The target was a putative endonuclease from Pseudomonadota, possibly a single domain of the protein. Its binding site spanned a helical face, the neighboring strands and nearby loops, and the binder was a 113-residue nanobody. All structures and binding effects were computed rather than measured.

Target sequence: MSKQRPEPTSLTNTVTPPAPGSAADWTVYIIRCSDQSLYTGISTDAERRFDEHHETHLRQGNKGAKYFYGRAPVTIVYREQHSSRSAASKREAAIKKLSRSKKLQLIASGK

Starting nanobody: DVQLVESGGGLVQPGGSLRLSCAASESISSISLLAWYRQGPGEQRELVAVINSKGQTSYADSVKGRFTISRDNAKNMVYLLMSNLRPEDTAVYYCNRPQREPWGQGTQVTVSS

The predicted pose of the binder on its target:
Amino acid sequence: MSKQRPEPTSLTNTVTPPAPGSAADWTVYIIRCSDQSLYTGISTDAERRFDEHHETHLRQGNKGAKYFYGRAPVTIVYREQHSSRSAASKREAAIKKLSRSKKLQLIASGK
Amino acid sequence: DVQLVESGGGLVQPGGSLRLSCAASESISSISLLAWYRQGPGEQRELVAVINSKGQTSYADSVKGRFTISRDNAKNMVYLLMSNLRPEDTAVYYCNRPQREPWGQGTQVTVSS
Repeated sequence: MSKQRPEPTSLTNTVTPPAPGSAADWTVYIIRCSDQSLYTGISTDAERRFDEHHETHLRQGNKGAKYFYGRAPVTIVYREQHSSRSAASKREAAIKKLSRSKKLQLIASGK
Repeated sequence: DVQLVESGGGLVQPGGSLRLSCAASESISSISLLAWYRQGPGEQRELVAVINSKGQTSYADSVKGRFTISRDNAKNMVYLLMSNLRPEDTAVYYCNRPQREPWGQGTQVTVSS
């Protein structure tokens, strides 16, 4: 059965979802890597995820993507916000299908 | 937010050495990743070296064997020892936590004969 809060009680359970353009929970990001490759991912905390990818590159833990064993993440070059994991995942997949040239165009337009 | 201030840059001849310093405004012992980046004129900011809280390091291929990153948690310092410097190492060097604002002013390194 669903989530139960130990307490009460606040009216937050009936609060309208945040308006479009408010703080979104999910970021779709593109990282430029040390080999100049572009990595697309999603996260609720892009800075923490970036650190996780870097620790994977350093062979300290395995929370980041295996892609980063062979190259370091250098910087996040593109971000866009989404209100759900489903929306972020669909957008991530769409971005991954783009050619490198189209990804660079996307990065330039998001400056 | 921790403030990181770079220093130690200067003009040096090819083949020379410099040690860059990065002073933190508060304890760095709880900060997992600290890094040096550099940016040459008209270039993108590039990762030079990174060090984690356990002392593990990684370097850009262009500086491997010549540069050494270190951290001294007791003194709240990060260092970059640069040896066998080349003209292409000319850049403004920045110390930061990866992907965190704000960036400092950096310290200029110029390698010229």

Residues are numbered sequentially along each chain, not by an antibody scheme. Each candidate carried one edit to the nanobody and was compared with the working design, the best up to that point.

## Candidate 1: Q99S

Q99, in CDR3, lay against the target's F50, T75 and I76, hydrogen bonding to T75 and the I76 backbone. Introduced into the starting design, Q99S produced a predicted gain in binding and was carried forward.

Serine gave up T75 but kept the F50 and I76 contacts, including the backbone bond. A short side chain may have fitted more easily between helix and strand.

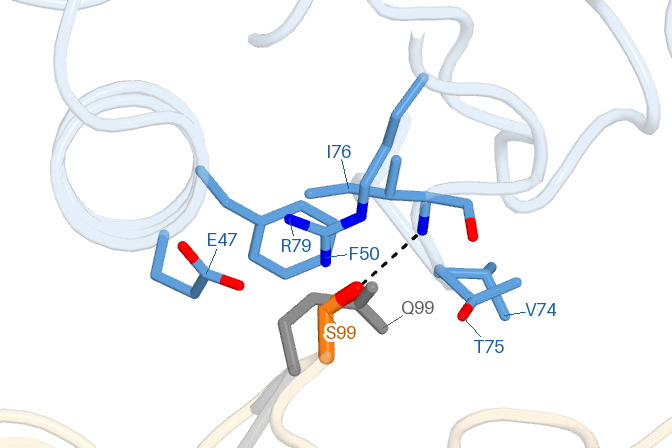
Q99S near the target's F50, T75 and I76, with the old side chain gray, the new one orange and target residues blue. These views use one predicted model apiece and draw its polar contacts as dashes; the text goes by what most predictions agree on, which may be fewer bonds.

## Candidate 2: S58I

S58, in CDR2, hydrogen bonded to the target's H57. In silico, the S58I variant's affinity fell far below the working design's.

Isoleucine touched the target's H57 and L58 but could not form that bond, and the binder's E46 lost its salt bridge to the target's R32. Nonpolar contact was apparently a poor substitute for the hydrogen bond.

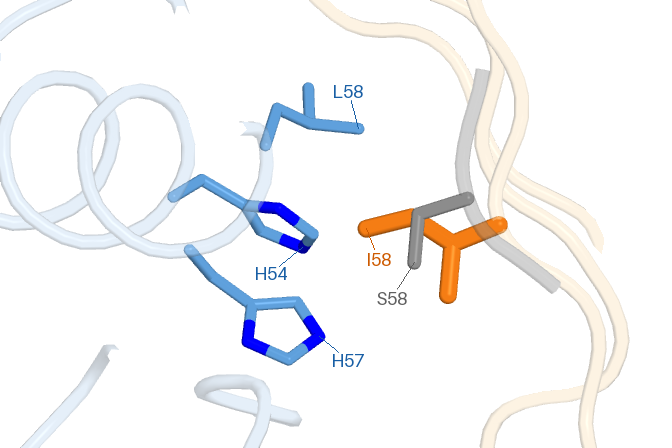
S58I beside the target's H54, H57 and L58.

## Candidate 3: P98R

P98, in CDR3, rested on the target's F50. Of the working design and the P98R variant, the better predicted binder was the working design, by a wide margin.

Arginine reached the target's E47 and F50 and formed a salt bridge with D51, but the binder's Y37 lost hold of the target's V74. Proline's compact, rigid ring may have held the loop in a shape worth more than the new charge pair.

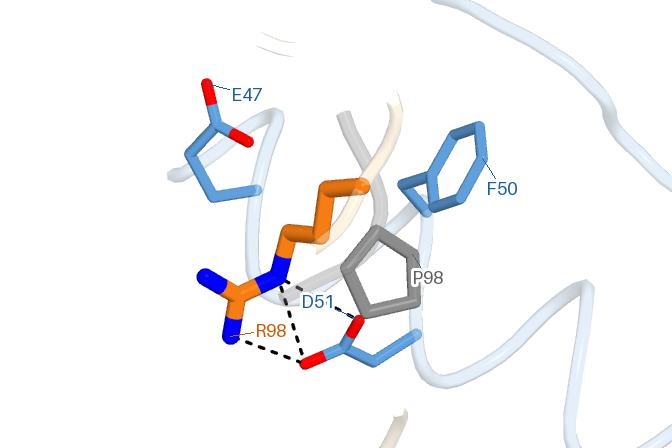
P98R with the target's E47, F50 and D51.

## Candidate 4: N52E

N52, in CDR2, hydrogen bonded to the target's E55 and touched its L58. Against the working design, the N52E variant was predicted to bind much more weakly.

The complex could not be modelled reliably, so its contacts were unknown. Plausibly, an acid repelled E55 where an amide had donated a hydrogen bond.

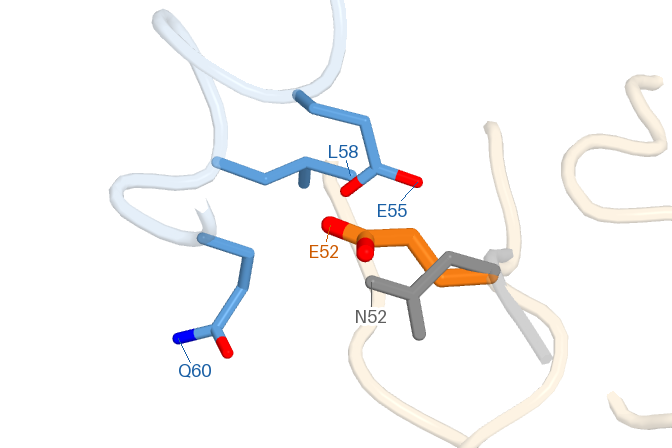
N52E laid onto the earlier design's pose, near the target's E55, L58 and Q60.

## Candidate 5: V50L

V50, in CDR2, sat against the target's H54. V50L made predicted binding far weaker.

Leucine touched the target's F50 as well as H54, but the nanobody shifted, losing side-chain contacts with the target's R32 and L58. One extra carbon may have been too much for a snug spot.

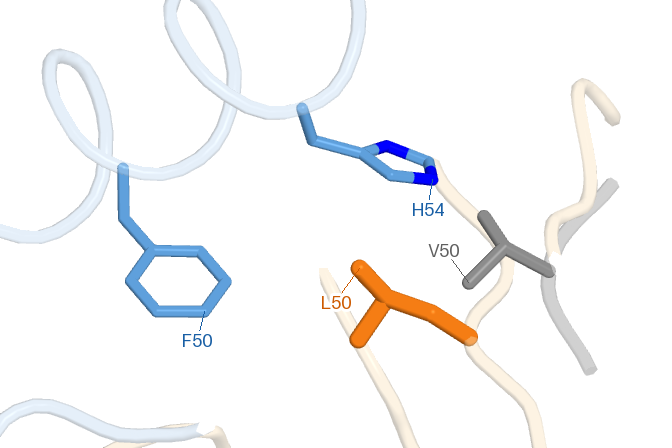
V50L against the target's F50 and H54.

## Candidate 6: S99T

The binder's S99 touched the target's F50 and I76 and bonded to the I76 backbone. In the working design, S99T produced no net change in predicted binding, so serine stayed.

Threonine kept both contacts without the hydrogen bond, suggesting that small size mattered more here than the bond itself.

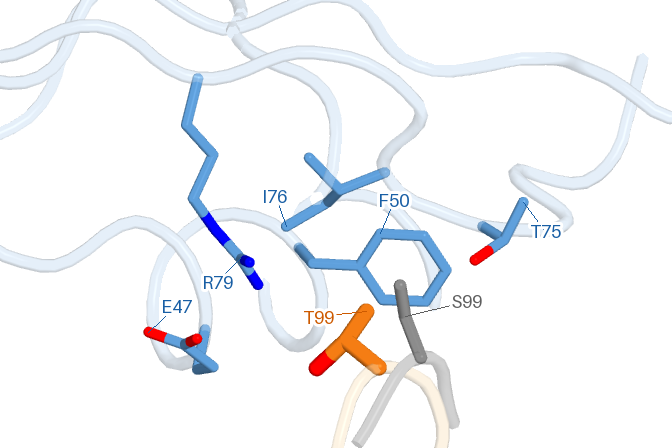
S99T near the target's F50, T75 and I76.

## Candidate 7: S58R

S58R replaced the binder's serine that hydrogen bonded to the target's H57. The variant's computed affinity declined steeply relative to the working design.

Like isoleucine, arginine lay against the target's H57 and L58 without bonding to them. Being polar was not enough, probably because the long chain could not place its polar end where the hydroxyl had been.

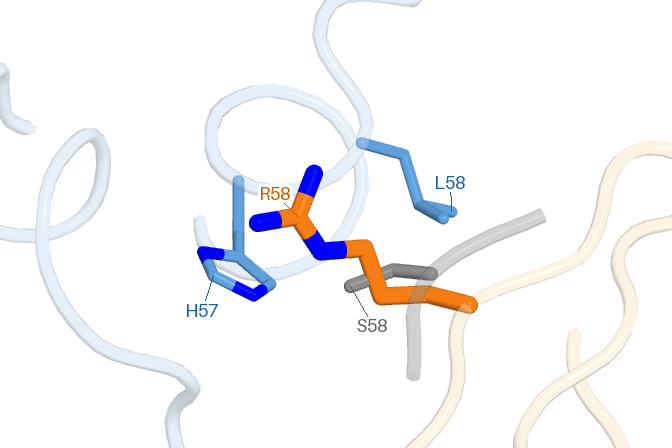
S58R beside the target's H57 and L58.

## Candidate 8: Q56H

Q56, in CDR2, touched and hydrogen bonded to the target's Q60, a loop residue. Between the working design and the Q56H variant, the predictions favored the variant, which became the new working design.

Histidine made the same contacts, so these did not explain the gain. Its ring may have offered a hydrogen-bonding group with less flexibility to lose on binding.

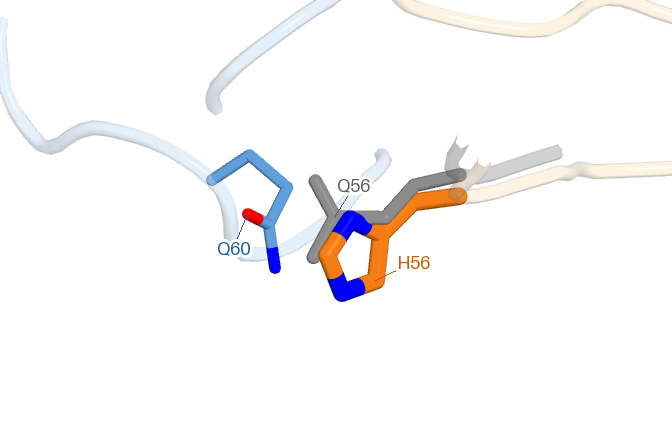
Q56H next to the target's Q60.

## Candidate 9: L33F

L33, in CDR1, leaned on the target's D51 and H54. Compared with the working design, the L33F variant was expected to bind far less tightly.

Phenylalanine also reached the target's E55 and L58, while the binder's N52 lost its bond to E55. The larger ring probably crowded out that polar interaction.

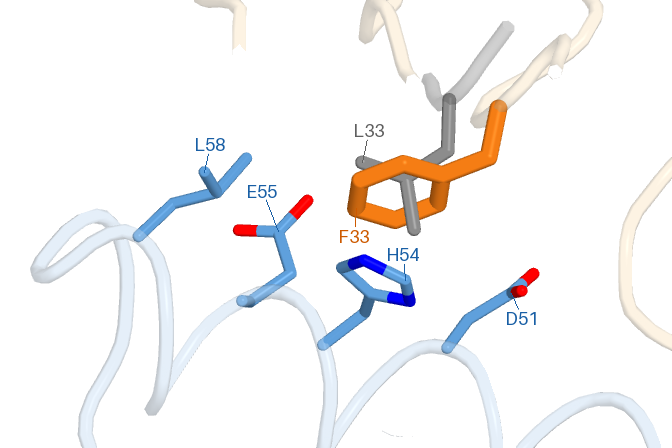
L33F against the target's D51, H54, E55 and L58.

## Candidate 10: R100H

The binder's R100, in CDR3, lay along the target's E47 and formed a salt bridge with its D51. R100H greatly weakened predicted binding.

Histidine only grazed E47, the salt bridge disappeared and the nanobody moved. Shorter and mostly uncharged, histidine likely could not serve this acidic patch.

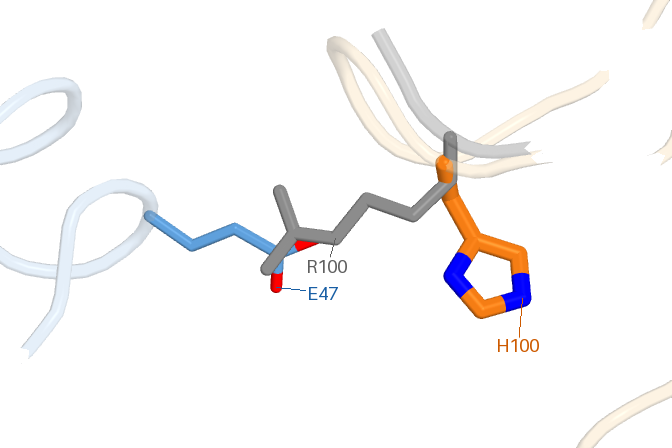
R100H near the target's E47, with the old binder laid onto the new pose.

## Candidate 11: N52D

The binder's N52 still bonded to the target's E55 and touched its L58. Introducing N52D into the working design produced a predicted loss in binding.

Aspartate made only faint contact with the target's L58 and Q60, and no bond to E55. Because it nearly matches asparagine in shape, the loss pointed to chemistry: a hydrogen-bond donor had become a negative charge facing another.

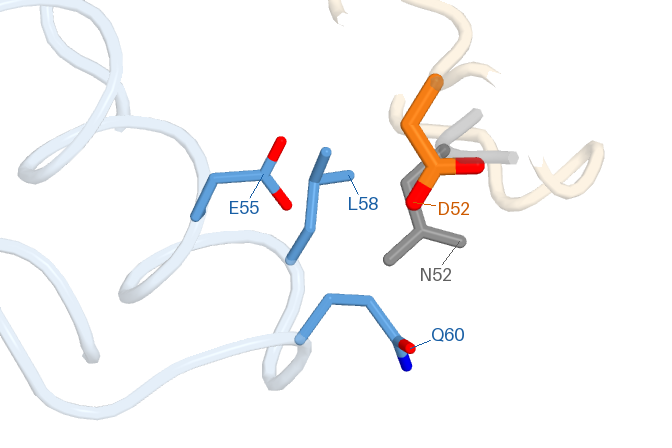
N52D near the target's E55, L58 and Q60.

## Candidate 12: N52E

N52E was tried again, now alongside H56, replacing the binder's asparagine that met the target's E55 and L58. In silico, affinity dropped far below that of the working design.

The nanobody docked differently, with its E52 forming a salt bridge to the target's R100 and touching the target's L104. This more likely reflected failure of the original fit than a useful second site.

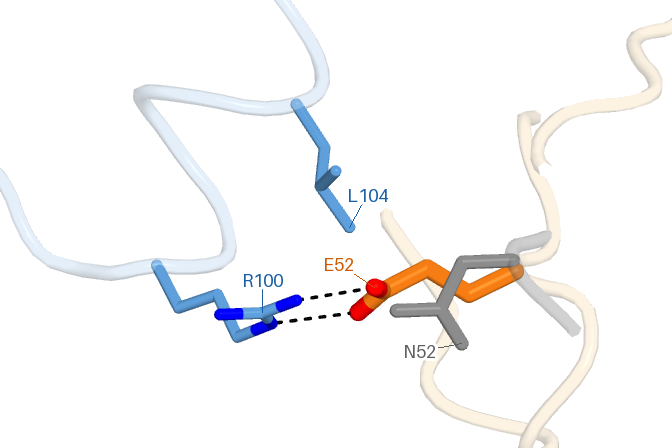
N52E with the target's R100 and L104, the old binder laid onto the new pose.

## Candidate 13: S58D

S58D replaced the binder's hydroxyl that bonded to the target's H57. Neither the working design nor the variant was clearly the better predicted binder, and serine was retained.

Aspartate preserved the hydrogen bond. Together with the isoleucine and arginine results, this suggested that the position needed a short side chain able to bond to H57.

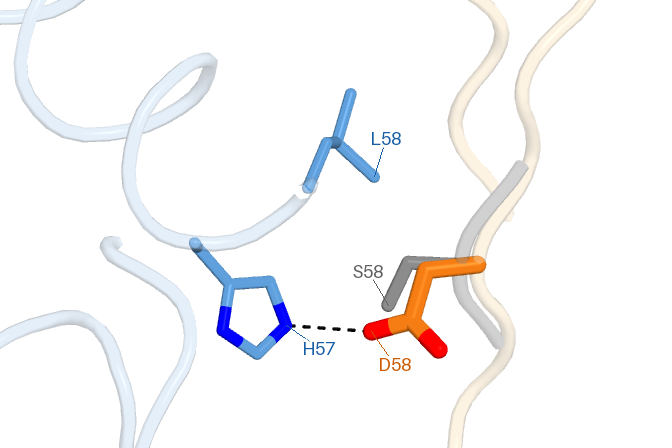
S58D beside the target's H57 and L58.

## Candidate 14: T57I

T57, in CDR2, only brushed the target's L58. The T57I variant and the working design were predicted to bind about equally, and the edit was not kept.

Isoleucine's contact with L58 was just as slight. This position probably lay too far toward the rim for added hydrophobicity to matter.

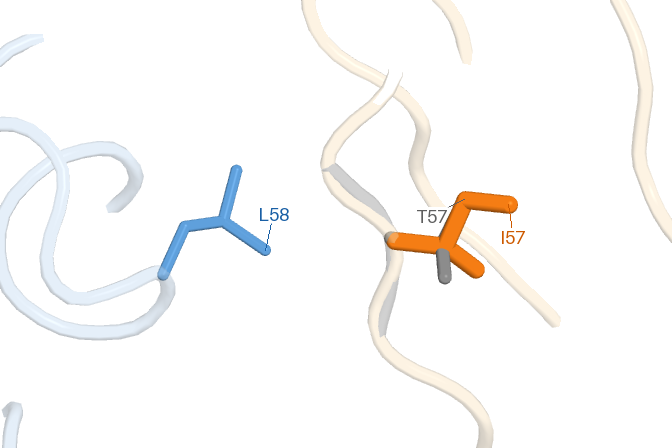
T57I near the target's L58.

## Candidate 15: P98Y

P98Y exchanged the binder's proline, seated against the target's F50, for an aromatic residue. The edit made computed binding much weaker.

No dependable binding arrangement emerged. As with arginine, added bulk or the loss of proline's backbone constraint may have been responsible.

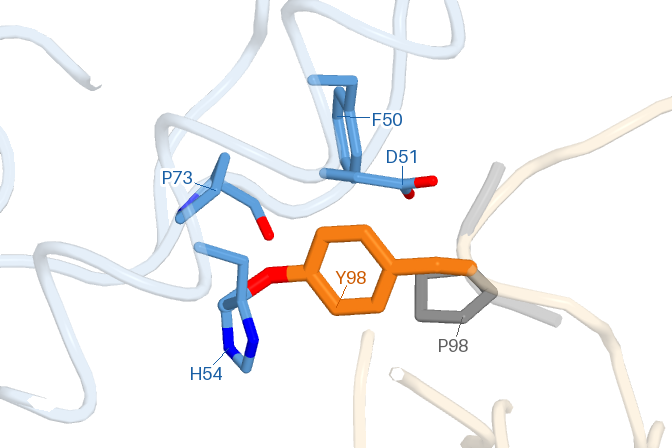
P98Y with the target's F50, D51, H54 and P73.

## Candidate 16: S99N

In the working design, S99 touched the target's F50 and bonded to its I76 backbone. Introducing S99N led to a predicted loss in binding.

Asparagine restored the original glutamine's contacts, including the bond to the target's T75, while the binder's Y37 lost packing against the target's V74. Both amides made more local contacts than serine yet fared worse, perhaps because they took up too much room.

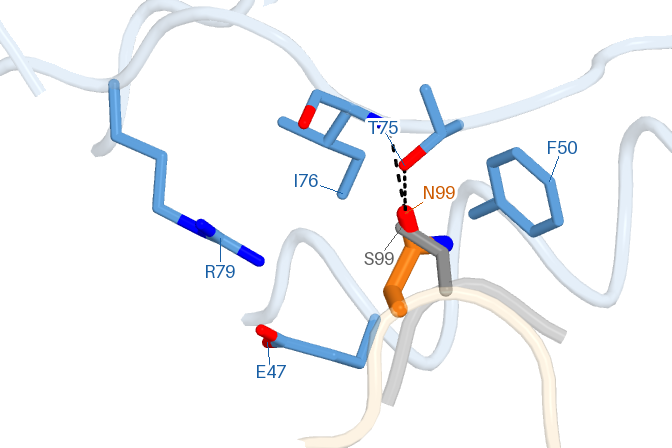
S99N near the target's F50, T75 and I76.

## Candidate 17: N52P

N52P put proline in place of the binder's amide that engaged the target's E55 and L58. Modelled affinity declined sharply relative to the working design.

Proline hardly reached the target's D51, and the nanobody slid, breaking the bond between its H56 and the target's Q60. Proline cannot donate a hydrogen bond and may also have distorted CDR2.

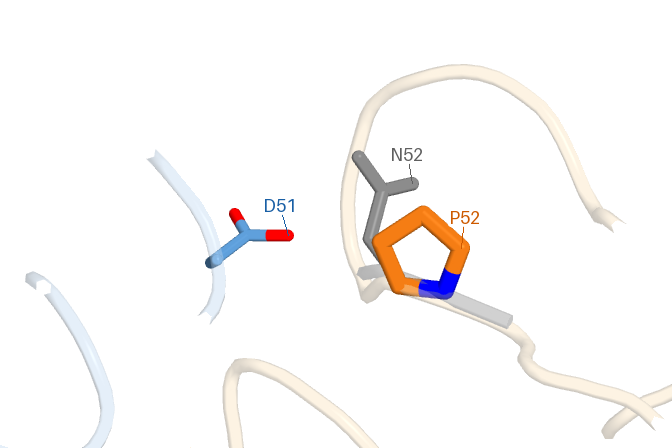
N52P near the target's D51, with the old binder laid onto the new pose.

## Candidate 18: S99Y

S99Y replaced the binder's serine, which met the target's F50 and the I76 backbone. Of the two designs, the working design was by far the better predicted binder.

The variant's placement on the target was too uncertain to interpret. A large ring probably did not fit where serine and threonine had done best.

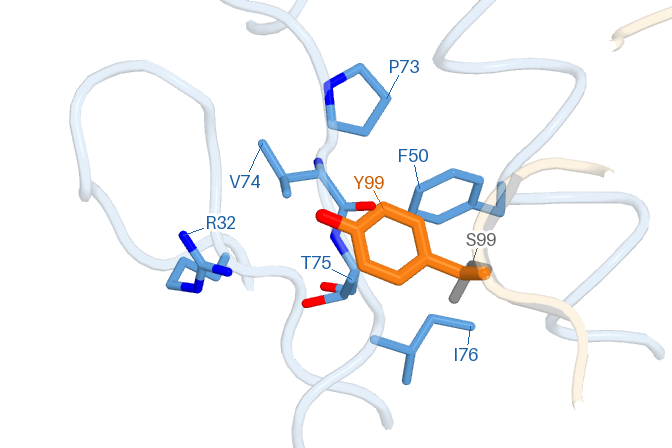
S99Y laid onto the earlier design's pose, near the target's F50, V74, T75 and I76.

## Candidate 19: N52T

N52T substituted another small polar residue for the binder's asparagine, the partner of the target's E55 and L58. Against the working design, the variant was predicted to bind much more weakly.

Threonine scarcely met L58, made no bond to E55, and the nanobody changed position. Its hydroxyl likely lacked the amide's reach. Every replacement for N52 had fared worse, whether charged or neutral.

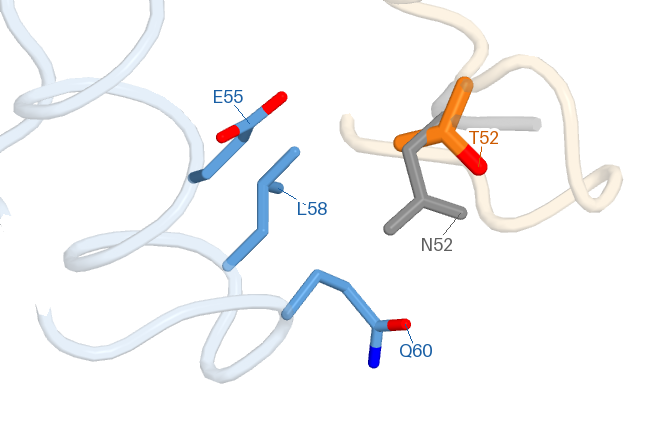
N52T near the target's E55, L58 and Q60.

## The resulting design

The best design overall was Q99S+Q56H. It was predicted to bind far better than the starting nanobody, and its interface was modelled with confidence.

Final nanobody: DVQLVESGGGLVQPGGSLRLSCAASESISSISLLAWYRQGPGEQRELVAVINSKGHTSYADSVKGRFTISRDNAKNMVYLLMSNLRPEDTAVYYCNRPSREPWGQGTQVTVSS

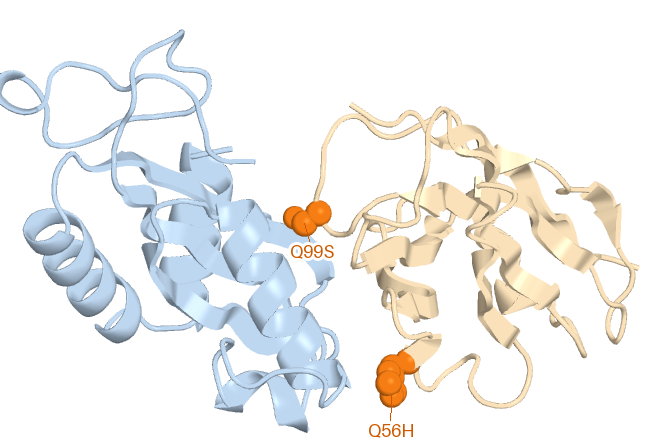
The whole final complex, with the target pale blue, the binder pale orange and side chains that differ from the start shown as orange spheres.

## What this target wants

Along the target's helical face, the predictions favored modestly sized nonpolar binder residues: L33 against D51 and H54, V50 against H54, and P98 against F50. They also favored well-matched polar partners, with the binder's N52 bonding to the target's E55, R100 pairing with D51, and histidine at 56 meeting Q60. Binder position 58 did best with serine or aspartate bonding to H57, and position 99 with serine or threonine beside F50 and I76.

The binder's framework completed the modelled interface, with Y37 and L47 on the target's V74, and Q44 and R45 at its R32, though these positions were never edited.

The predictions argued against extra bulk at binder positions 33, 50, 98 and 99, long or nonpolar side chains at 58, an acid facing the target's E55, and giving up N52 or R100. On this surface they favored a close fit that preserved the key polar pairings over simply adding contacts.